The target is ribonuclease VapC1 from *Mycobacterium tuberculosis*, the toxin half of a toxin-antitoxin pair; the sequence shown may be only one domain of it.

Target sequence: MDECVVDAAAVVDALAGKGASAIVLRGLLKESISNAPHLLDAEVGHALRRAVLSDEISEEQARAALDALPYLIDNRYPHSPRLIEYTWQLRHNVTFYDALYVALATALDVPLLTGDSRLAAAPGLPCEIKLVR

The binder is a nanobody, a single antibody domain that usually grips its target through three loops, CDR1 to CDR3. Residues are numbered sequentially along each chain shown, not by an antibody scheme.

Starting binder sequence: QVQLVESGGGLVQAGASLRLSCAASGSISDFDVGDYGWYRQAPGKQRELVAAILPRSGVTNYADSVKGRFTISRDRAKNMVYLQMNSLKPEDTAVYYCNFELWLQSGTEDSWGQGTQVTVSS

Predicted complex (target, then binder):
């Protein structure tokens, strides 16, 4: 895998996870060019906040993850009107947030890396989904 | 910079077909993120997207008013984008523009052709 799009769940797992999937994800991201829409940063920040407030991770772990985030993902893309149109096409298949990652992966013709099994099982997606657990 | 030149417009009767061509020149890497689009603008109306194609994957998008009648396609070897227009109606009368929208991390950049007139008489 030379290039991919990654979703927020996968990035949170790579930055703050301790299981086998986190190790696999960190390895995959190290060896590939990673892409995401700008939405990624807000979603990761939100997930880290929730994890701190529920005592799943420490404040120090969340801060370290936030510090690493700008350097983990190689390229970020704006939500242009045309990207939004492709995203909207998927409104019957997946949530709008998930569709944004799928639309970008489709535009790049690369796999979407995800930790979300529901997204990986969704029918009718125009890009390859690679589930990492 | 991408330069785009349209051709294939003309005057036709309702129910006829036309094929518009867009010759793309300049340097667009196959790794650039963006799409090709056909837009149209009828007198007194705003320019509207008719059809678009993602150059890497070939995935397309169509306006509802043209679905089933129009087909966008690309010839990668010739650097051409086509719009096959079947079952033409008078409401399809417009100037048709070829566009490429490049998606950069800093924003987007659009390249436009000069336009080609399509007139459909009843």
């Amino acid at each position: 895998m030379d290039e991919c799009v990654v979703d927020a769940a996968a990035v949170v797992d790579a930055l703050a996870g301790k299981g086998a999937s986190a190790i696999v994800l960190r390895g995959l991201l190290k060896e590939s060019i990673s892409n995401a829409p700008h939405l990624l940063d807000a979603e990761v920040g939100h997930a880290l906040r929730r994890a701190v407030l529920s005592d799943e991770i420490s404040e120090e772990q969340a801060r370290a993850a936030l510090d690493a985030l700008p350097y983990l993902i190689d390229n970020r893309y704006p939500h242009s009107p045309r990207l939004i149109e492709y995203t909207w096409q998927l409104r019957h298949n997946v949530t709008f947030y998930d569709a944004l990652y799928v639309a970008l992966a489709t535009a790049l013709d690369v796999p979407l890396l995800t930790g979300d099994s529901r997204l990986a099982a969704a029918p009718g997606l125009p890009c390859e989904i690679k589930l990492v657990r | 910079q991408v330069q785009l030149v349209e051709s294939g417009g003309g005057l036709v009767q309702a129910g006829a077909s036309l094929r518009l061509s867009c010759a793309a020149s300049g340097s667009i890497s196959d790794f650039d993120v963006g799409d090709y689009g056909w837009y149209r603008q009828a007198p007194g109306k705003q320019r509207e997207l008719v059809a678009a194609i993602l150059p890497r994957s070939g995935v397309t998008n169509y306006a509802d008013s043209v679905k089933g009648r129009f087909t966008i396609s690309r010839d990668r070897a010739k650097n051409m984008v086509y719009l096959q227009m079947n079952s033409l109606k008078p409401e399809d009368t417009a100037v048709y523009y070829c566009n490429f929208e490049l998606w950069l991390q800093s924003g987007t950049e659009d390249s436009w052709g000069q336009g080609t007139q399509v007139t459909v008489s009843s």

Structures and outcomes alike are computed by a structure prediction model, and no binding has been measured.

In the starting model, the binder's loops cover a surface built from helices, a short strand and the loops between them. The target's Arg82 is the busiest point. The binder's Asp35 (CDR1) and Glu101 (CDR3) form salt bridges with it, Tyr39 (framework) and Asn99 (CDR3) hydrogen-bond to it, and Trp103 (CDR3) packs against it. Trp103 also reaches the target's Leu83, Tyr86 and Ala107. From CDR2, Leu54 packs on the target's Tyr86, Thr106 and Ala107, while the side chains of Arg56 and Ser57 hydrogen-bond to the backbone of Leu108 and Thr106. At the edges, Val33 packs on the target's Tyr77 and Leu108, and Gln105 hydrogen-bonds to Asn75 and to the backbone of Arg76. Each mutant below is compared with the running best, which at first is this design.

## Mutant 1: S57F

S57F, in CDR2, is expected to weaken binding severely. In the running best, the binder's Ser57 packs on the target's Thr106 and Asp109, and its side chain hydrogen-bonds to the backbone of Thr106. The model finds no reliable placement for the mutant, so no new contacts can be read. The probable difficulty is bulk, since phenylalanine is far larger than serine. Ser57 stays.

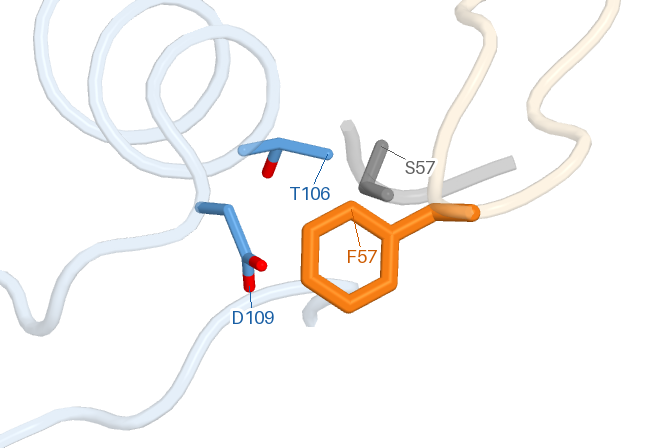
S57F in close-up, with the old side chain in gray, the new one in orange and the target's Thr106 and Asp109 in blue. Dashes in these pictures mark polar contacts in a single prediction; the text counts only contacts that most of the models share.

## Mutant 2: S57Y

The effect of S57Y on binding, judged against the running best, is predicted to be a large reduction. The same small serine is replaced, this time by a ring that carries a hydroxyl. Tyrosine can still form hydrogen bonds, yet the model again cannot settle on a pose. Because both aromatic residues fail here, size looks a likelier cause than the loss of a polar group. The serine is kept.

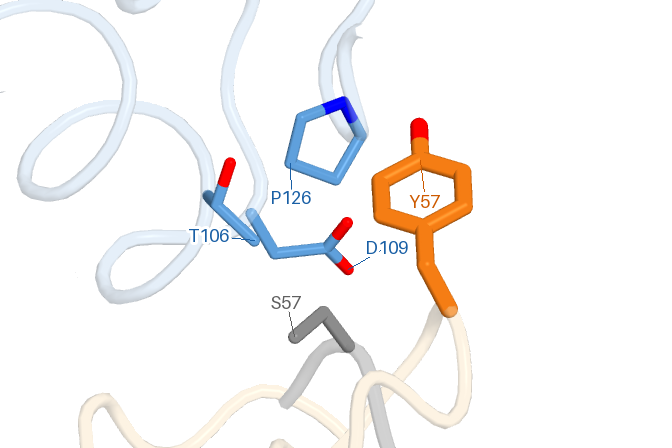
S57Y in close-up, with the target's Thr106, Asp109 and Pro126.

## Mutant 3: D35I

Think of D35I, in CDR1, as a predicted downgrade to binding. The binder's Asp35 makes a salt bridge with the target's Arg82, hydrogen-bonds to Tyr86 and packs on both. With isoleucine the predicted pose is too uncertain to interpret. Isoleucine has no polar group to offer a charged arginine, which probably accounts for at least part of the loss. Asp35 remains in the running best.

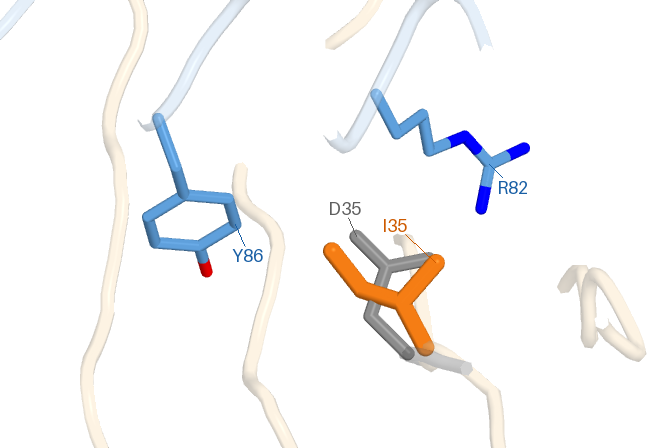
D35I in close-up, with the target's Arg82 and Tyr86.

## Mutant 4: D110G

Against the target, the D110G variant is predicted to perform much worse than the running best. The binder's Asp110 lies in CDR3 and only grazes the target's Arg82. Glycine removes the whole side chain, and the complex is no longer modelled with confidence. Losing a negative charge near an arginine may matter, but so slight a contact does not account for so large an effect. The substitution is dropped.

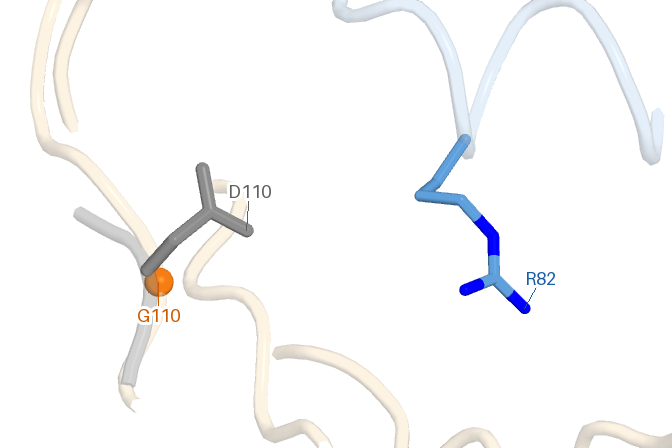
D110G in close-up, with the target's Arg82.

## Mutant 5: L104I

With L104I installed, the binder is predicted to prove inferior. This CDR3 leucine comes no closer to the target than a light touch on Pro78. Isoleucine is equally greasy and almost the same size, but the model offers no dependable pose for it. The contacts do not explain the result, and Leu104 is retained.

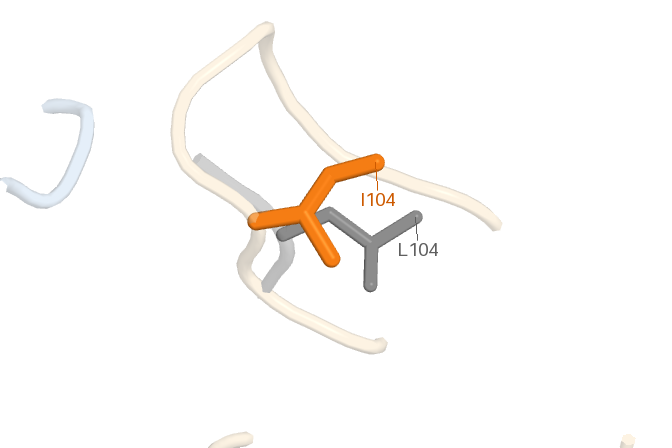
L104I in close-up, with no target residue near enough to be drawn.

## Mutant 6: L54F

Scoring L54F, in CDR2, suggests better binding to the target, again as a prediction. Before the substitution, the binder's Leu54 packs on the target's Tyr86, Thr106 and Ala107; Phe54 keeps Tyr86 and Ala107 but gives up Thr106. Other contacts shift too. The binder's Arg56 gains a salt bridge with the target's Glu3, while Asp35 loses its contacts with Tyr86. An apolar aromatic ring plausibly suits the neighboring tyrosine better than leucine does. L54F is carried forward, and this mutant becomes the running best.

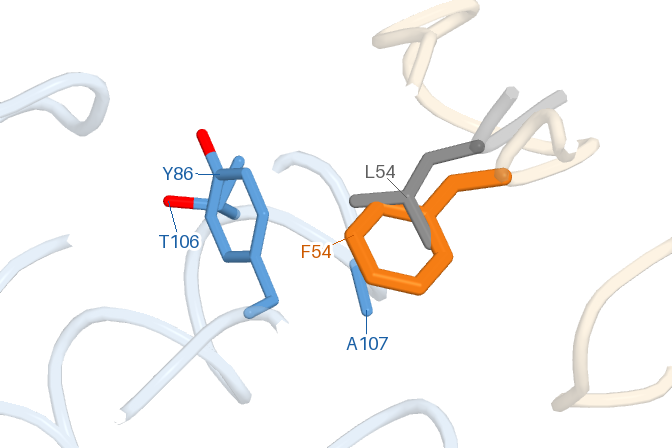
L54F in close-up, with the target's Tyr86, Thr106 and Ala107.

## Mutant 7: D35S with T108V

D35S and T108V, in CDR1 and CDR3, are together expected to improve binding. The binder's Ser35 gives up the salt bridge with the target's Arg82, but it still packs there, keeps a backbone hydrogen bond and adds one from its side chain. At position 108, threonine packs on the target's Ser80, and valine packs on both Ser80 and Pro78. Valine's apolar surface probably suits the proline, while serine stays polar beside the arginine. The pair was tried only together, so neither substitution can claim the gain. Both are carried forward in a new running best.

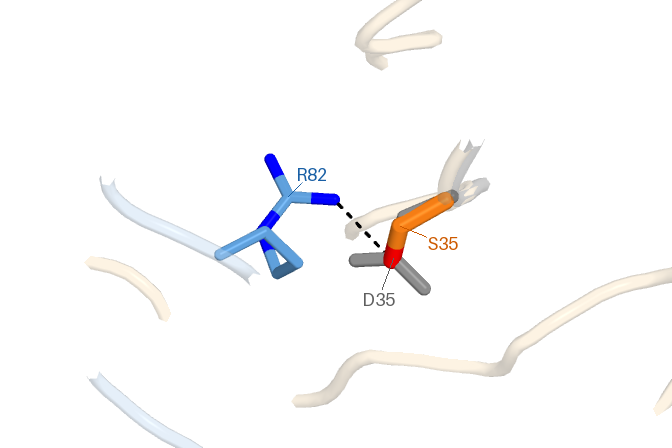
D35S in close-up, with the target's Arg82.

## Mutant 8: E101D

The effect of E101D on binding, judged against the running best, is predicted to be a large reduction. In CDR3, the binder's Glu101 hydrogen-bonds to the target's Ser80 and to the backbone of Arg82, and also packs on Arg82 and forms a salt bridge with it. Asp101 keeps only the bond to Ser80 and the packing. The charge is unchanged, so the shorter side chain is the likely reason that the other two contacts disappear. Glu101 stays.

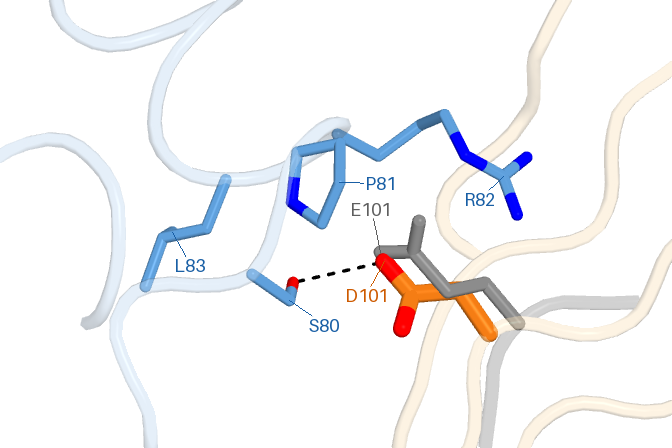
E101D in close-up, with the target's Ser80, Pro81, Arg82 and Leu83.

## Mutant 9: F54W with R56Q

Think of F54W and R56Q, both in CDR2, as a large predicted downgrade to binding when combined. The binder's Trp54 still packs on the target's Ala107 but trades Tyr86 for Arg82. Gln56 loses the salt bridge with the target's Glu3 and the hydrogen bond to the backbone of Leu108, leaving only faint contacts. Glutamine carries no charge to pair with the glutamate, which probably contributes. The two effects cannot be separated, and neither substitution is kept.

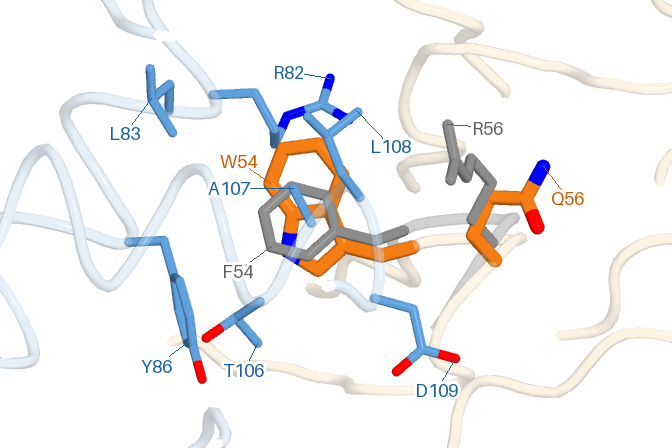
F54W and R56Q in close-up, with target residues including Arg82, Tyr86, Ala107 and Leu108.

## Mutant 10: W103R

Against the target, the W103R variant is predicted to perform much worse than the running best. The binder's Trp103, in CDR3, packs on the target's Tyr77, Pro78, Ser80, Leu83, Leu104 and Ala107, and hydrogen-bonds to Ser80. No trustworthy pose emerges with arginine. A charged side chain is probably a poor substitute for a broad aromatic one in such a largely apolar setting. Trp103 remains.

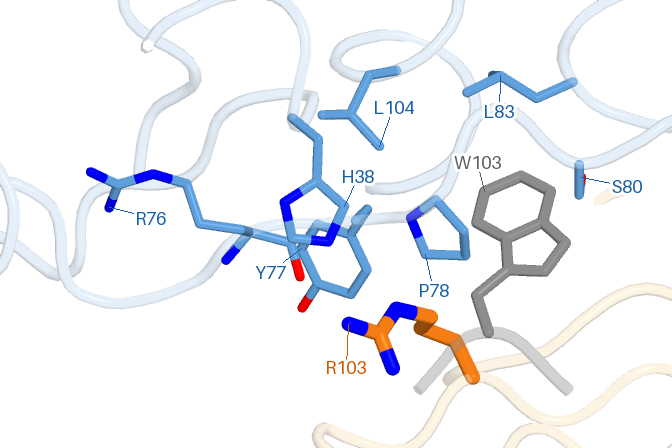
W103R laid onto the earlier design's pose, with target residues including Tyr77, Pro78, Ser80 and Leu83.

## Mutant 11: Y36F with F54Y

With Y36F and F54Y installed, the binder is predicted to prove inferior. In CDR1, residue 36 keeps its backbone hydrogen bond to the target's Arg82 after the change. In CDR2, Tyr54 still packs on the target's Tyr86 and Ala107, and adds packing on Arg82 and a hydrogen bond to its backbone. Elsewhere, the binder's Trp103 stops packing on Ser80. The local contacts grow while the prediction worsens, so they do not explain the outcome, and the pairing hides which substitution is responsible. Both are set aside.

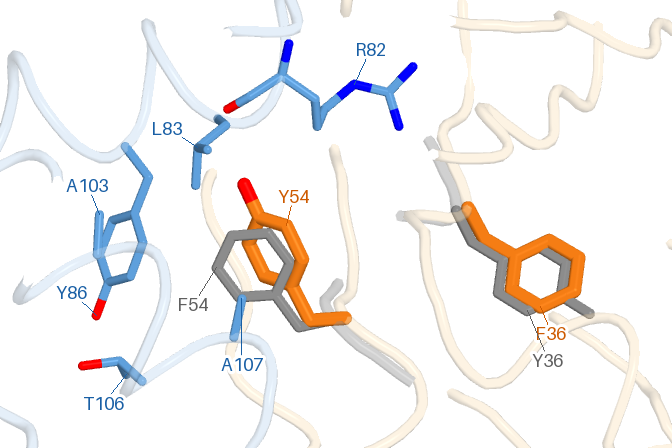
Y36F and F54Y in close-up, with target residues including Arg82, Tyr86, Thr106 and Ala107.

## Mutant 12: P55S with S106D

Scoring P55S and S106D together suggests better binding to the target, as a prediction. Position 55 is in CDR2 and position 106 in CDR3, and neither holds a steady contact with the target before or after the change. The recorded shifts are elsewhere: the binder's Tyr39 regains packing on the target's Arg82, and Tyr36 loses its backbone hydrogen bond there. These small exchanges do not clearly explain the gain, nor can it be assigned to one substitution. Both are carried forward, and the running best changes again.

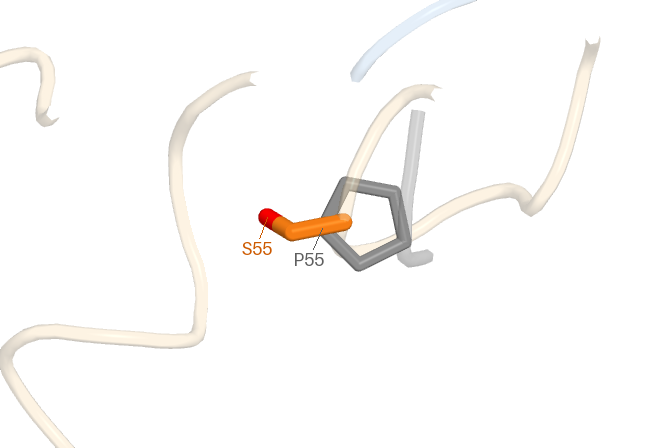
P55S in close-up, with no target residue near enough to be drawn.

## Mutant 13: N99M with E101R

N99M and E101R, both in CDR3, are expected to weaken binding severely as a pair. The binder's Asn99 hydrogen-bonds to the target's Arg82, while Glu101 packs on Arg82 and hydrogen-bonds to its backbone and to Ser80. The model cannot place the double mutant confidently. Setting a positive arginine against the target's own arginine should cause repulsion, and methionine cannot replace asparagine's polar side chain. Their shares of the loss remain unknown, and the original pair stays.

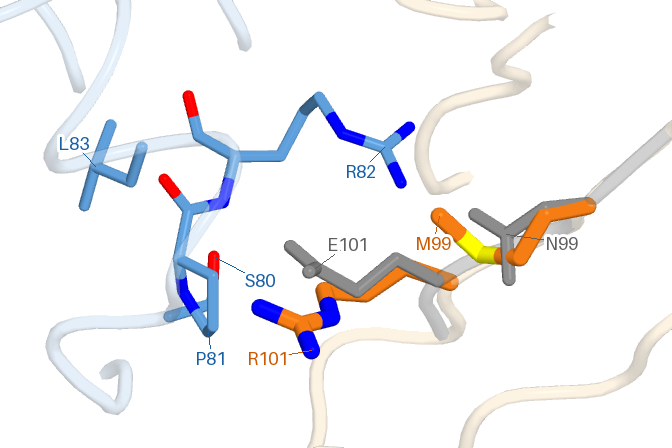
N99M and E101R laid onto the earlier design's pose, with the target's Ser80, Pro81, Arg82 and Leu83.

## Mutant 14: W103F

The effect of W103F on binding, judged against the running best, is predicted to be a reduction. The binder's Phe103 still packs on the target's Tyr77, Ser80, Leu83 and Ala107 and adds Arg82, but it loses Leu104 and the hydrogen bond to Ser80. Farther away, the binder's Arg56 loses its salt bridge with Glu3. Phenylalanine is aromatic but smaller, and it lacks tryptophan's polar ring nitrogen, which probably explains part of the loss. Trp103 is kept.

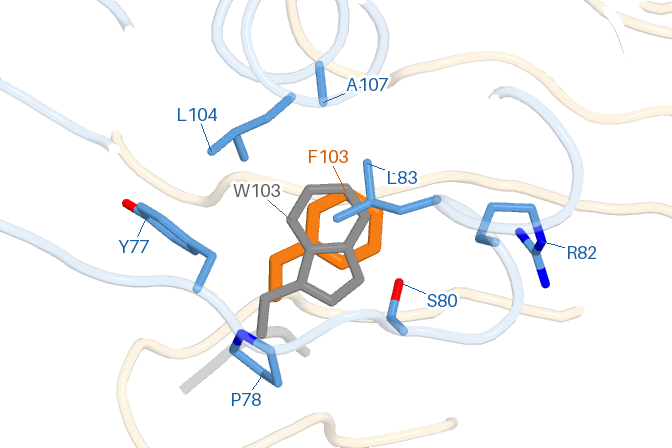
W103F in close-up, with target residues including Tyr77, Ser80, Leu83, Leu104 and Ala107.

## Mutant 15: T60S

Think of T60S, in CDR2, as a neutral edit for binding, according to the prediction. In the running best, the binder's Thr60 does no more than brush the target's Tyr86, and Ser60 has no steady contact at all. Both residues are small and carry a hydroxyl, so little changes chemically and little contact is at stake. The substitution is not carried forward.

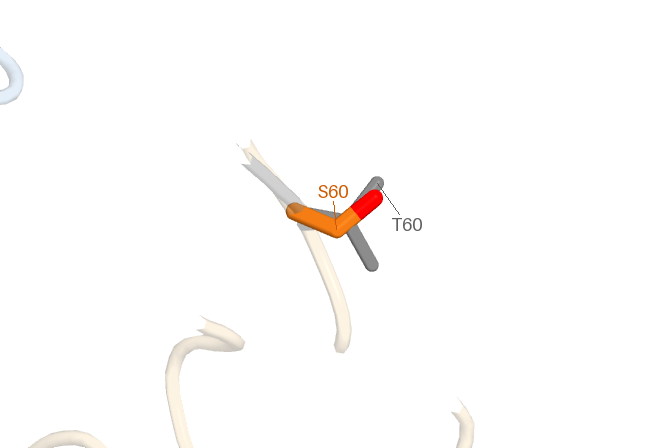
T60S in close-up, with no target residue near enough to be drawn.

## Mutant 16: F31D with F54L

Against the target, the variant with F31D and F54L is predicted to perform much worse than the running best. In CDR1, residue 31 has no steady target contact in either form. In CDR2, Leu54 packs on the target's Tyr86, Thr106 and Ala107 and gains a backbone hydrogen bond to Tyr86. Elsewhere, the binder's Ala52 loses packing on Arg82 and Gln105 loses packing on Arg76, though other contacts appear. Losing the aromatic ring at 54 may hurt, but the contacts do not account for the size of the drop, and F31D may share the blame. Neither substitution is adopted.

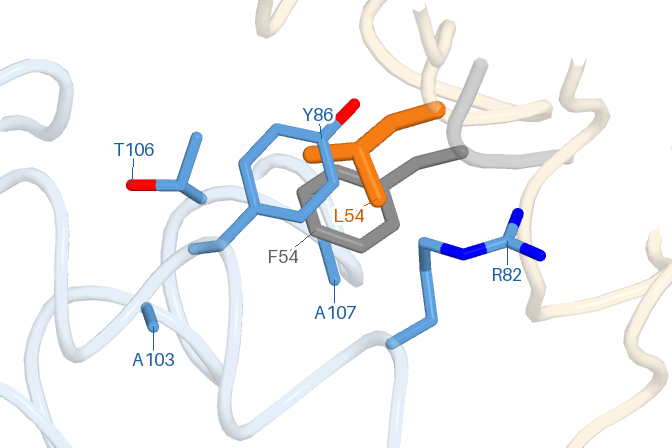
F54L in close-up, with target residues including Arg82, Tyr86, Thr106 and Ala107.

## Mutant 17: N61Y

With N61Y installed, the binder is predicted to prove equivalent. The binder's Asn61, in CDR2, packs on the target's Tyr86. Tyr61 adds packing on Arg82, Glu85 and Gln89, along with a hydrogen bond to the backbone of Arg82, and the neighboring Tyr62 gains a backbone hydrogen bond to Gln89. The larger side chain touches more, yet no predicted benefit follows, and the contacts do not say why. Asn61 stays.

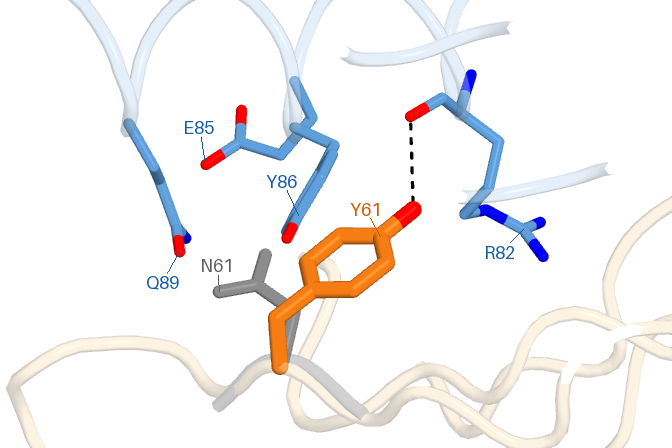
N61Y in close-up, with the target's Arg82, Glu85, Tyr86 and Gln89.

## Mutant 18: G107I

Scoring G107I, in CDR3, suggests poorer binding to the target, as a prediction. Glycine and isoleucine alike barely meet the target's Pro78. Elsewhere, the binder's Tyr39 loses its packing on Arg82, while Tyr36 gains a backbone hydrogen bond there. Isoleucine is bulkier and less flexible than glycine, which may disturb the loop, although the contacts do not show this directly. Gly107 is retained.

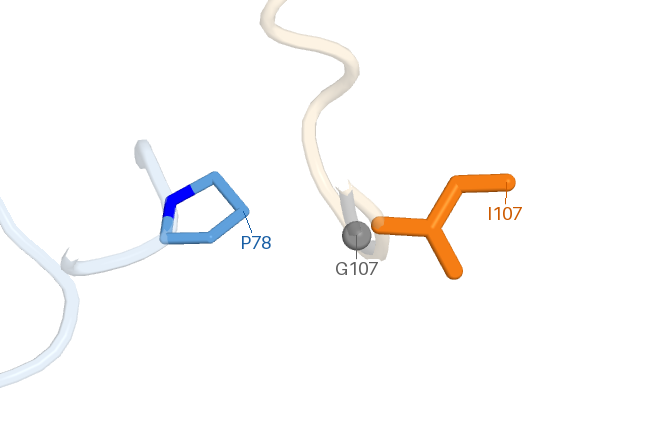
G107I in close-up, with the target's Pro78.

## The final design

The overall best is the mutant that combines L54F, D35S, T108V, P55S and S106D. It is predicted to bind far better than the starting design, and its modelled interface is confident.

Final binder sequence: QVQLVESGGGLVQAGASLRLSCAASGSISDFDVGSYGWYRQAPGKQRELVAAIFSRSGVTNYADSVKGRFTISRDRAKNMVYLQMNSLKPEDTAVYYCNFELWLQDGVEDSWGQGTQVTVSS

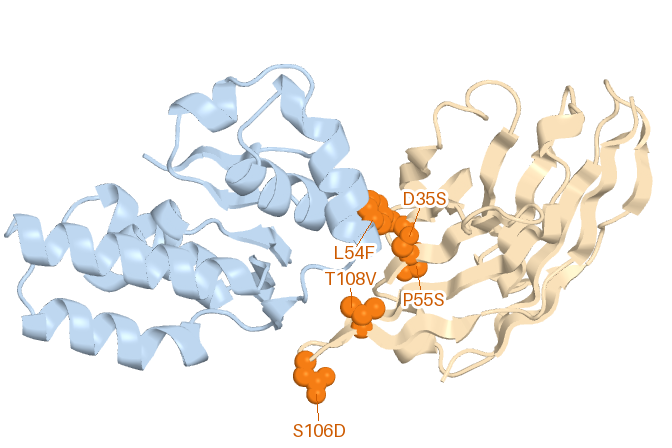
The whole final complex, with the target in pale blue, the binder in pale orange and the side chains that differ from the start as orange spheres.

## What this target wants from a binder

The predictions favor a binder that surrounds the target's Arg82 with polar partners. Glu101 is the clearest: shortening it to aspartate is costly, and reversing its charge alongside N99M is too. Asn99 was changed only in that pair, so its own weight is uncertain. At position 35, serine is accepted in an improved pair and isoleucine is disfavored, so a polar side chain seems to matter more than a charged one.

Beside Arg82, the surface around the target's Tyr77, Ser80, Leu83, Leu104 and Ala107 favors a tryptophan at position 103; phenylalanine is predicted to be worse, and arginine much worse. Position 54, facing Tyr86 and Ala107, favors phenylalanine over leucine. Tryptophan and tyrosine appear there only in losing pairs, so the case against them is weaker. Position 57 calls for a small residue, and large aromatic ones are best avoided. Arg56 can pair with the target's Glu3 and reach the backbone of Leu108, but its replacement was tested only together with F54W. Valine at 108 suits Pro78 and Ser80, though its gain is shared with D35S.

Contact alone is an imperfect guide. N61Y adds contacts without predicted benefit, while D110G, L104I and G107I are all predicted to harm binding at CDR3 positions that scarcely touch the target. The predictions therefore favor leaving those loop residues alone. P55S and S106D help as a pair for reasons the contacts leave open.